The target is a peptidase inhibitor family I36 protein from Allokutzneria.

Target sequence: MRKALATGLALAFVTSGIVTGGAHAGEVTIAGYETCPAGKVCVYERWHGTGPRWEVPGCGWWELPSWIRNEVSSVRTHGNAMRLLDLADGTIVGNVRAHTSTNLASWEDDRADKVYVEC

Starting minibinder sequence: MIEFLKRQIAETKDDFIRELLEDLLETYQEEGARVFAYRLKNLMNSVLGIGDYDAYNALEEVFKEFKQ

Predicted starting complex, target first:
Amino acid sequence: MRKALATGLALAFVTSGIVTGGAHAGEVTIAGYETCPAGKVCVYERWHGTGPRWEVPGCGWWELPSWIRNEVSSVRTHGNAMRLLDLADGTIVGNVRAHTSTNLASWEDDRADKVYVEC
Amino acid sequence: MIEFLKRQIAETKDDFIRELLEDLLETYQEEGARVFAYRLKNLMNSVLGIGDYDAYNALEEVFKEFKQ
């Protein structure tokens, strides 16, 4: 009786537990975002690191190219944090920590015209 | 206003704050005081929202000078 009950519970928990924790481990590279070269900061036109990509050239303040201005929906950082700005409105529309792959929030999406890369 | 901003830009040691002040100076010179005030107020609210109190304090000094 004890062995049968323990076996049944273990099988059920193993099925449920397979998804928990592993899916959001910080070190797993999401498809799309891996197109951002190591050590670089990238912005993407679509969510999840997809669509047209712009690699930020370096540290400091940069204007977005016209083809991605007001179109940024996701970002990838490595060792450098970044801020995205809608300077026409005077608004910070992204405050992204180092080592981050993320979509912008709905109110941040498709607004940035400039970025600041912290070094 | 122009000379005040130039002084603040020269004195700040924070690269992000300096770039904000330089953008505001350009806005004042090229788009006028009305657009400048709009962006300044929005930037103050925005940097406060992300918890950048150093940027907020720097922009508040600009706002005080503007209202003189």
């Amino acid at each position: 009786m004890r062995k049968a009950l323990a076996t049944g519970l273990a099988l059920a928990f193993v099925t449920s537990g397979i998804v928990t924790g592993g899916a959001h481990a910080g070190e797993v590279t999401i498809a799309g975002y891996e197109t951002c070269p190591a050590g670089k900061v990238c912005v993407y036109e679509r969510w999840h690191g997809t669509g047209p990509r712009w690699e930020v050239p370096g540290c400091g303040w940069w204007e977005l190219p016209s083809w991605i201005r007001n179109e940024v929906s996701s970002v990838r950082t490595h060792g450098n944090a970044m801020r995205l700005l809608d300077l026409a409105d005077g608004t910070i529309v992204g405050n992204v920590r180092a080592h981050t792959s993320t979509n912008l929030a709905s109110w941040e999406d498709d607004r940035a015209d400039k970025v600041y890369v912290e070094c | 206003m122009i000379e005040f901003l130039k002084r603040q830009i020269a004195e700040t040691k924070d690269d992000f704050i300096r770039e904000l002040l330089e953008d505001l100076l350009e806005t004042y010179q090229e788009e006028g005081a009305r657009v400048f005030a709009y962006r300044l107020k929005n930037l103050m609210n925005s940097v406060l929202g992300i918890g950048d109190y150093d940027a907020y304090n720097a922009l508040e000094e600009v706002f005080k000078e503007f209202k003189q």

All structures and outcomes described here are computed predictions, and none has been measured.

Round 1 makes the edits E19D and L20Y in helix 2 of the starting binder, which serves as the reference until a variant beats it. The pair scores far below the reference. Both original side chains rest against target W61, and the variant cannot be placed reliably on the target. The larger tyrosine may crowd the tryptophan, but its effect cannot be separated from that of the shorter acid.

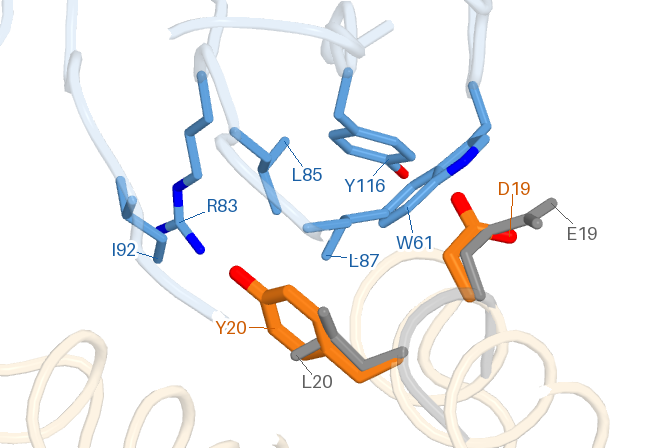
L20Y and E19D are overlaid on the reference pose near target W61, L87 and Y116, with old side chains gray, new ones orange and target residues blue. The close-ups each come from a single predicted structure, whose polar contacts are dashed; the description keeps to bonds found in a majority of the models.

Round 2 combines D15E with E19D, again in helix 2, and is expected to hurt. Binder E15 keeps the aspartate's contact with target Y116 and adds packing and a backbone hydrogen bond with target W61. Binder D19 stays against that tryptophan and gains a salt bridge to target K114. These added contacts do not explain the decline.

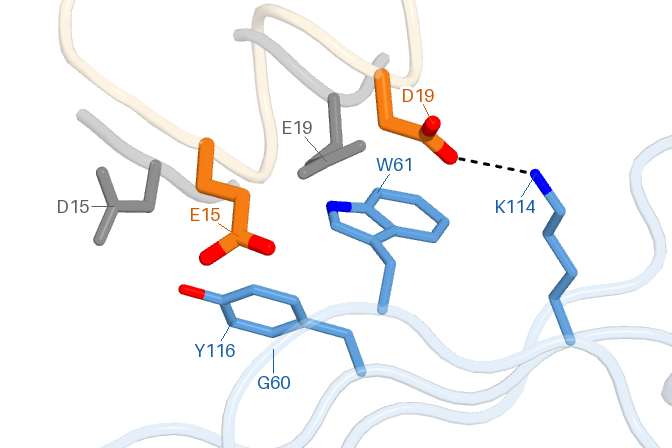
D15E and E19D are shown with target W61, K114 and Y116.

Round 3, with L20I in helix 2 and D52L in a loop, scores below the reference. Isoleucine only grazes target W61, where leucine packed, and binder L52 touches target R83 but cannot keep the salt bridge. Elsewhere, binder I50 loses target R83, while binder D15 gains a backbone hydrogen bond to target W61 and binder E19 pairs with target K114. The lost packing and charge pairing plausibly outweigh these gains.

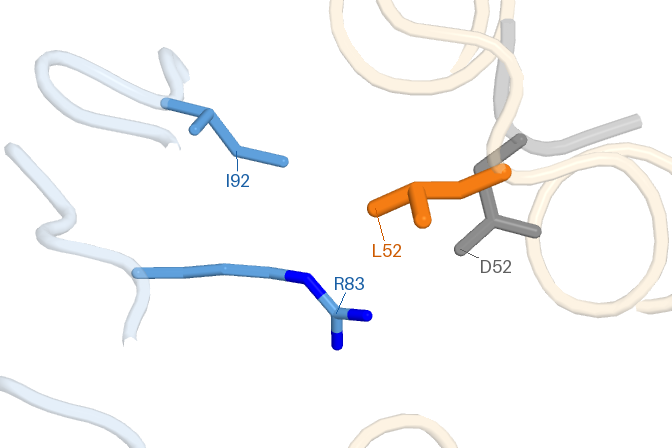
D52L appears beside target R83 and I92.

Round 4 places S46L and I50L in helix 3 and is expected to hurt greatly. In the reference, binder S46 lies against target T91 and hydrogen bonds to the backbone of target I92, while binder I50 meets target R83, I92 and N95. No dependable complex emerges for the variant. Leucine lacks serine's hydroxyl and may be too large for so close an approach.

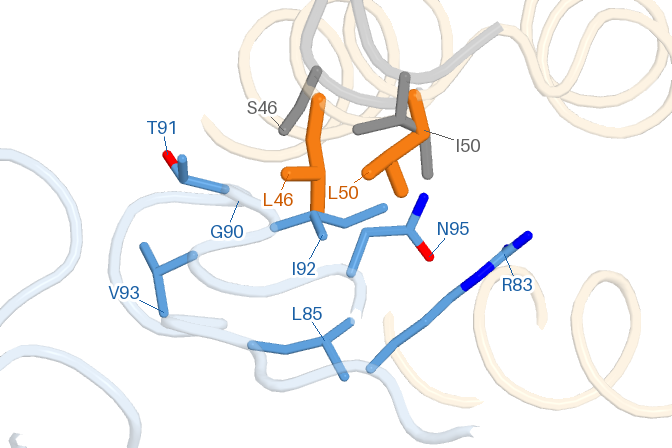
S46L and I50L are overlaid on the reference pose near target R83, T91, I92 and N95.

Round 5 pairs L20I with I50V, and the variant scores below the reference. Its placement is uncertain, so the new contacts are unknown. Both edits preserve hydrophobic character, which suggests that shape or reach also matters, either against target W61 or around target I92.

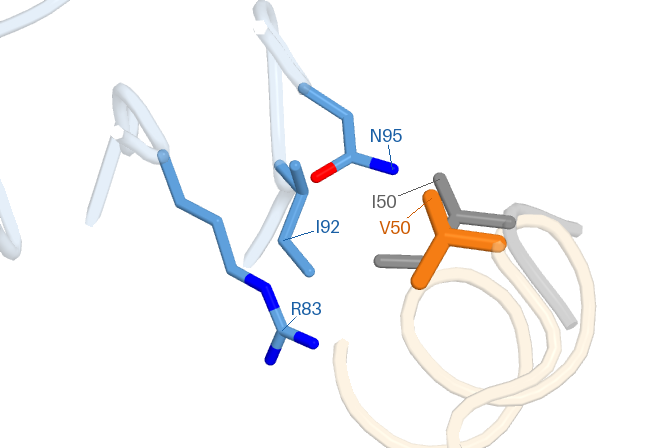
I50V is shown with target R83, I92 and N95.

Round 6 introduces F16A in helix 2 and I50F in helix 3, scoring far below the reference. Binder F16 ordinarily nestles among target W61, R83, L85, I92 and Y116, and the variant has no well-defined position. Alanine probably leaves that largely hydrophobic patch uncovered, though the new ring at binder position 50 could also interfere.

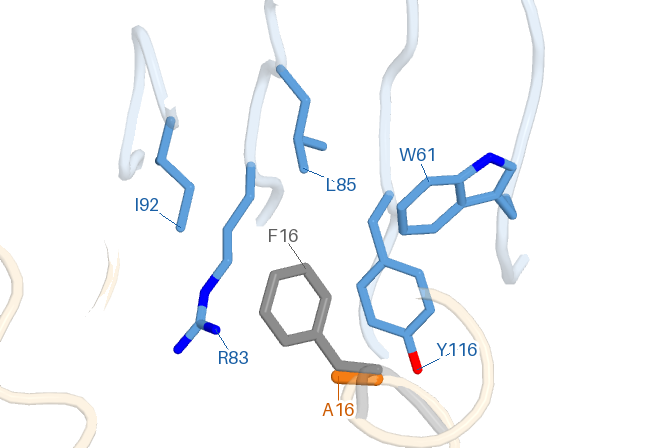
F16A is overlaid on the reference pose among target W61, R83, L85, I92 and Y116.

Round 7 tries E19V in helix 2 with N42Y in helix 3, a combination expected to hurt badly. Before the edits, binder E19 leans on target W61, and binder N42 hydrogen bonds to the backbone of target D89 while touching target G90. Afterward, the arrangement is unresolved. A long tyrosine may be unable to reproduce the short amide's bond, although valine may share the blame.

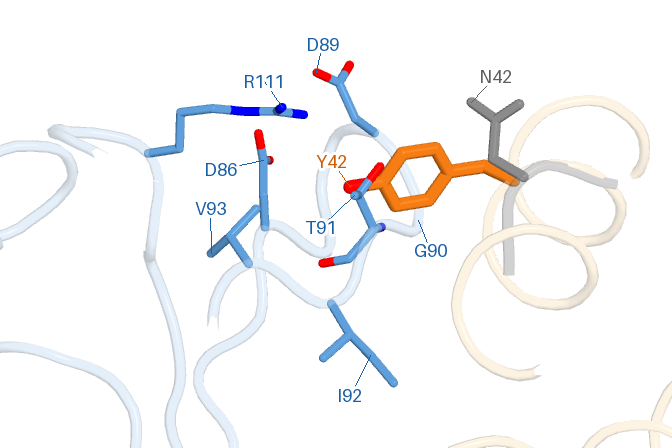
N42Y is overlaid on the reference pose near target D89, G90 and T91.

In round 8, F16Y and S46P together score far below the reference. The model gives no trustworthy placement. Proline removes the hydroxyl near the backbone of target I92 and may distort binder helix 3, while tyrosine brings a polar group into the patch around target W61. Either could be responsible.

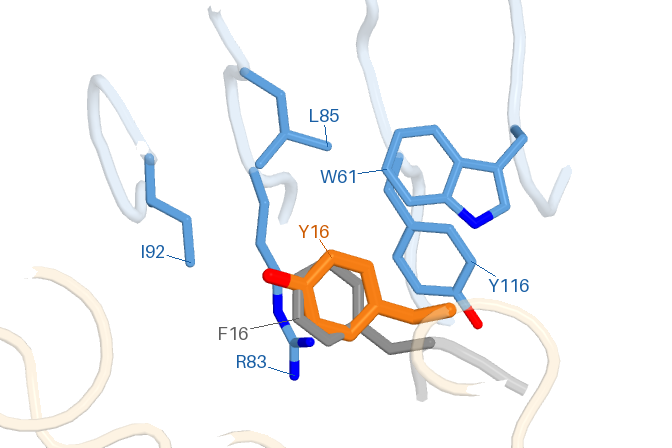
F16Y appears among target W61, R83, L85, I92 and Y116.

Round 9 changes helix 3 with L43I and I50E, at a large predicted cost. Binder L43 normally lies against target G90, close enough for their backbones to hydrogen bond, and the variant's contacts cannot be assigned. Isoleucine branches near the backbone and might disturb this approach, while glutamate would put a charge beside hydrophobic target I92.

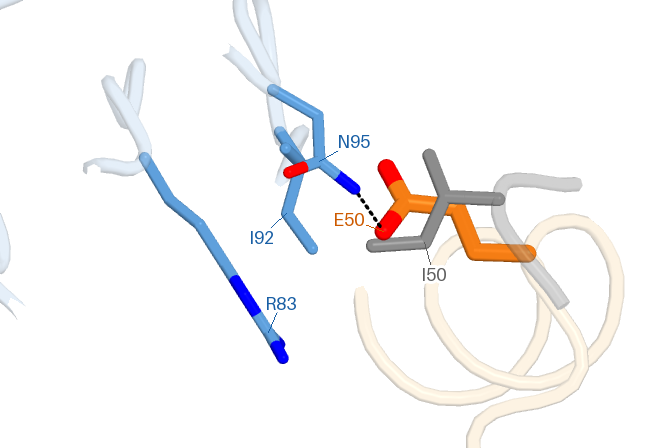
I50E is shown beside target R83, I92 and N95.

Round 10 makes R39E in helix 3 and D52E in the loop, and scores far below the reference. Binder R39 had hydrogen bonded to the backbone of target L87 and A88, and binder D52 had paired with target R83. The variant finds no convincing fit. Glutamate cannot donate hydrogen bonds as arginine does, a likely cause, though lengthening the loop's acid may also matter.

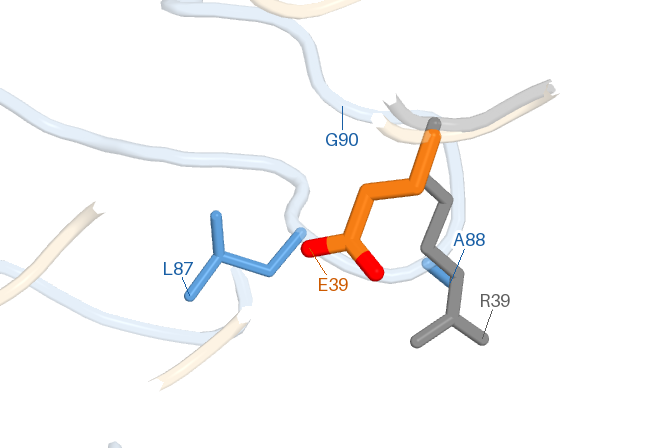
R39E is overlaid on the reference pose near target L87, A88 and G90.

Round 11 brings E22K to helix 2 and E31P to a loop. The pair is expected to help, and both edits carry forward into the new reference. Neither position has a lasting target contact before or after, so contacts do not explain the gain. Proline might stiffen the loop, and lysine might ease repulsion along an acidic helix.

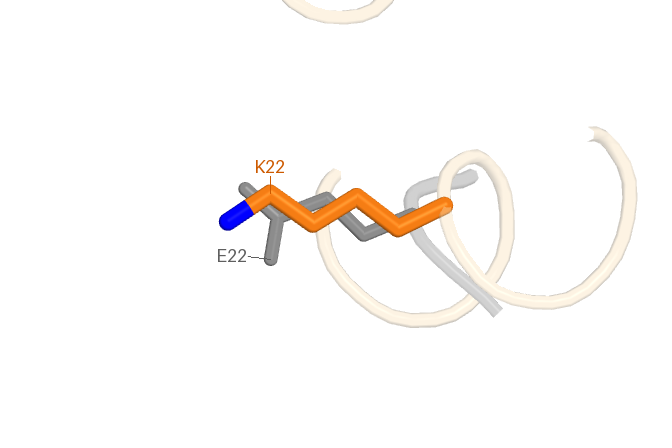
E22K is shown with no target residue near enough to draw.

Round 12 tests D23Q in helix 2 with I50T, and the result scores far below the new reference. Binder Q23 keeps the aspartate's contact with target L87 and also reaches target W61 and K114, while binder F16 gains a backbone hydrogen bond to target Y116. Binder T50, however, retains only target I92, losing R83 and N95. The smaller, more polar threonine seems the likelier cause, but it is not tested alone.

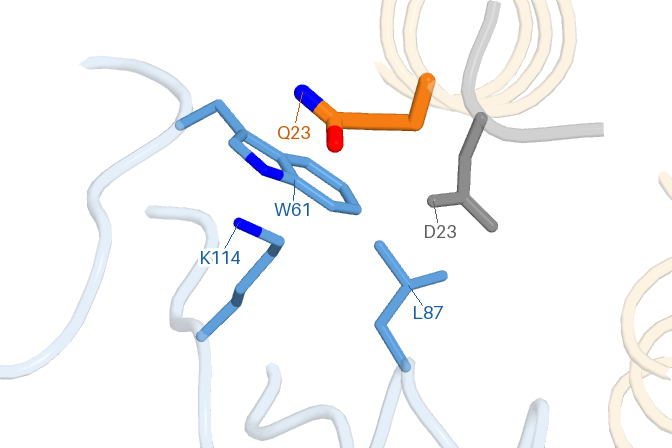
D23Q appears with target W61, L87 and K114.

Round 13 combines F16Q and R39K, which are expected to hurt severely. No reliable complex is predicted. Glutamine removes the aromatic ring that meets target W61 and Y116, and lysine, though still positive, may not match arginine's hydrogen bonding to the backbone of target L87 and A88.

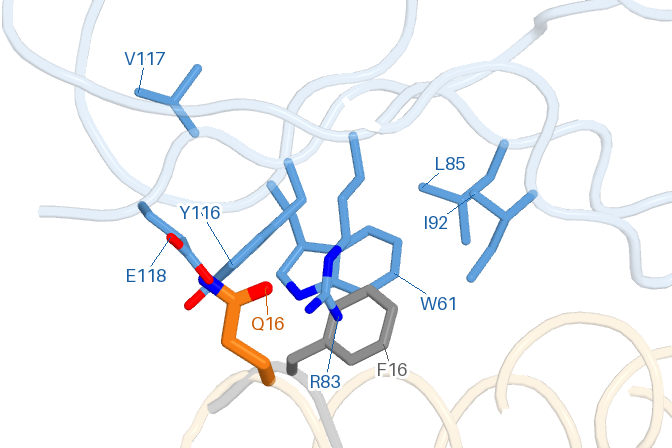
F16Q is overlaid on the reference pose near target W61, R83, I92 and Y116.

Round 14 makes D23I in helix 2 and K64E in helix 4. The variant scores far above the reference and replaces it, carrying both edits forward. Binder I23 packs against target K114 as well as L87, whereas binder position 64 has no persistent contact in either form. Binder Y38 gains a hydrogen bond to target D89, and binder R39 and S46 add packing on target G90 and I92, respectively, although binder F16 loses target L85. Isoleucine plausibly suits leucine and the hydrocarbon stem of lysine better than aspartate does, but K64E may contribute too.

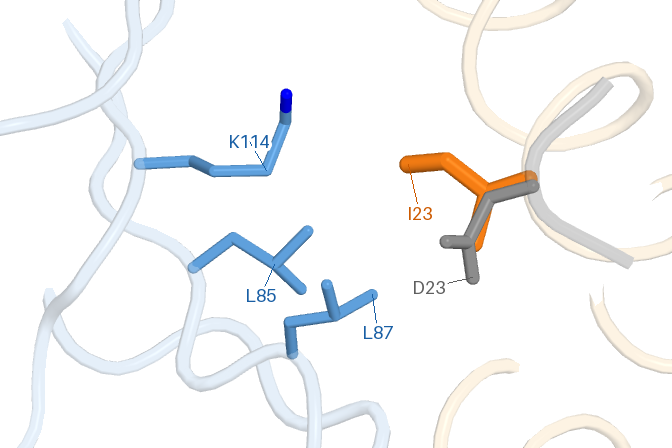
D23I is shown with target L85, L87 and K114.

Round 15 pairs F16R with V47A in helix 3 and scores far below this reference. Binder F16 had packed among target W61, R83, I92 and Y116, while binder V47 only brushed target I92. The variant's position is undetermined. Losing the ring and putting a positive charge near target R83 is a reasonable explanation, although alanine could also weaken the binder's own packing.

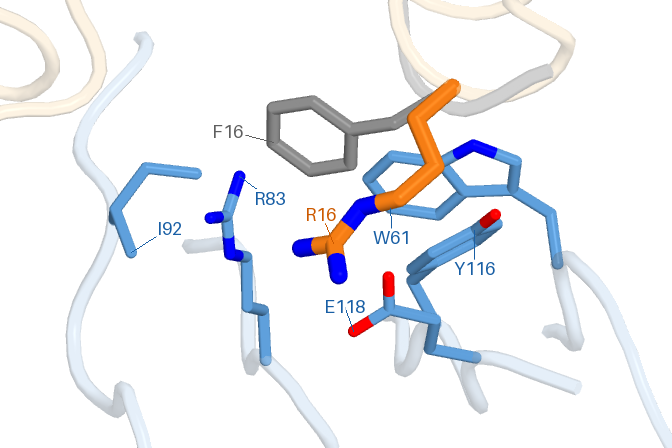
F16R is overlaid on the reference pose among target W61, R83, I92 and Y116.

In round 16, D15V and S46F are expected to hurt greatly. Binder D15 only skims target W61 and Y116, whereas binder S46 fits against target T91 and I92 and bonds to the latter's backbone. The new contacts cannot be read with confidence, but a phenyl ring probably needs more room than the serine site offers.

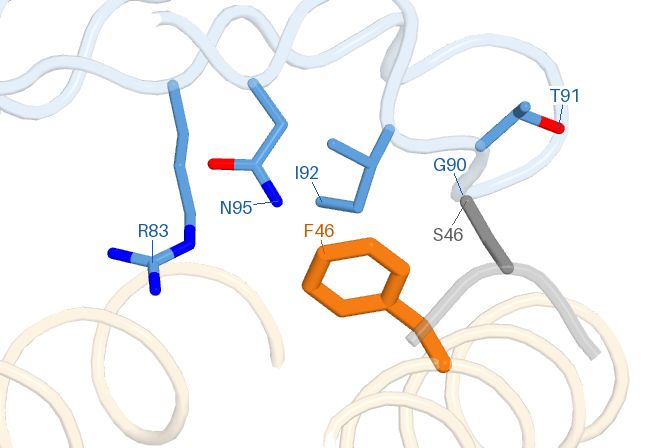
S46F appears near target G90, T91 and I92.

Round 17 introduces E19Q and S46A, which together score far below the reference. Binder Q19 still rests on target W61. Binder A46 keeps its packing on target I92 but loses the hydrogen bond and the contact with target T91. Along the same helix, binder Y38 loses its bond to target D89, and binder R39 loses its bond to target A88 and its packing on target G90. This suggests that the serine hydroxyl helps seat helix 3, although removing the charge at binder position 19 may also count.

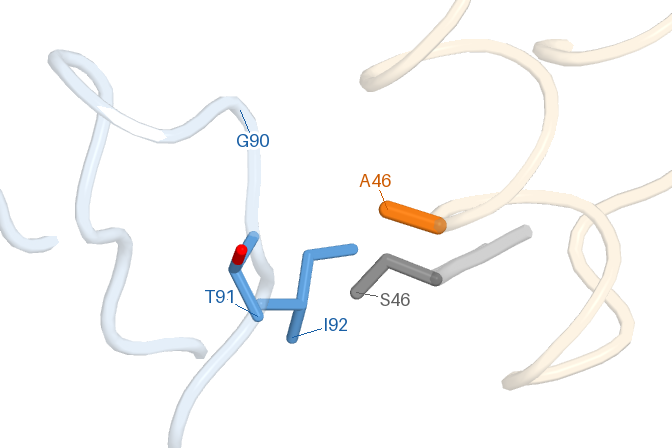
S46A is shown beside target G90, T91 and I92.

The best design overall comes from round 14. It carries E22K, D23I, E31P and K64E, scores far above the starting binder, and has a confidently predicted interface.

Final sequence: MIEFLKRQIAETKDDFIRELLKILLETYQEPGARVFAYRLKNLMNSVLGIGDYDAYNALEEVFEEFKQ

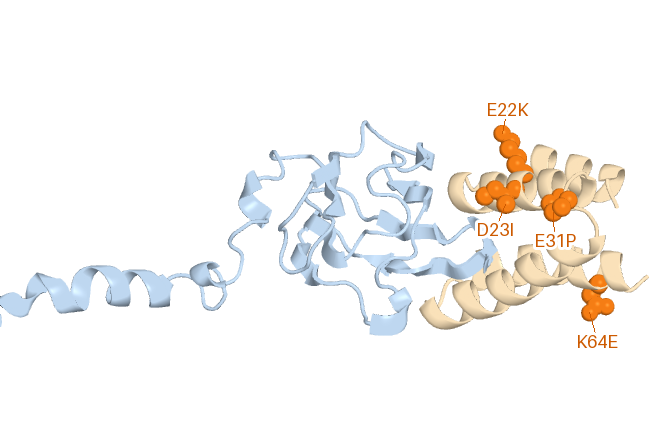
The whole final complex shows the target in pale blue and the binder in pale orange, with side chains that differ from the start as orange spheres.

For this target, the predictions favor a binder that combines hydrophobic packing with hydrogen bonds to the target's backbone. On binder helix 2, they favor aromatic F16 among target W61, R83, I92 and Y116, with binder E19 and L20 against the tryptophan and nonpolar binder I23 against target L87 and K114. On helix 3, they favor hydrogen bond donors at Y38, R39, N42 and the small S46, which run along target L87 to I92, while binder L43 meets target G90 backbone to backbone. Hydrophobic binder I50 covers target I92, and acidic binder D52 pairs with target R83. Binder K22, P31 and E64 accompany the predicted gains without steady target contacts.

The predictions disfavor variants that replace the ring at binder position 16, add bulk or remove the hydroxyl at 46, replace the arginine at 39, or alter the shape or polarity at 20 and 50. Because every edit is tested with a partner, these preferences are inferences, firmest at positions 16, 46 and 50, where several different replacements all accompany a decline.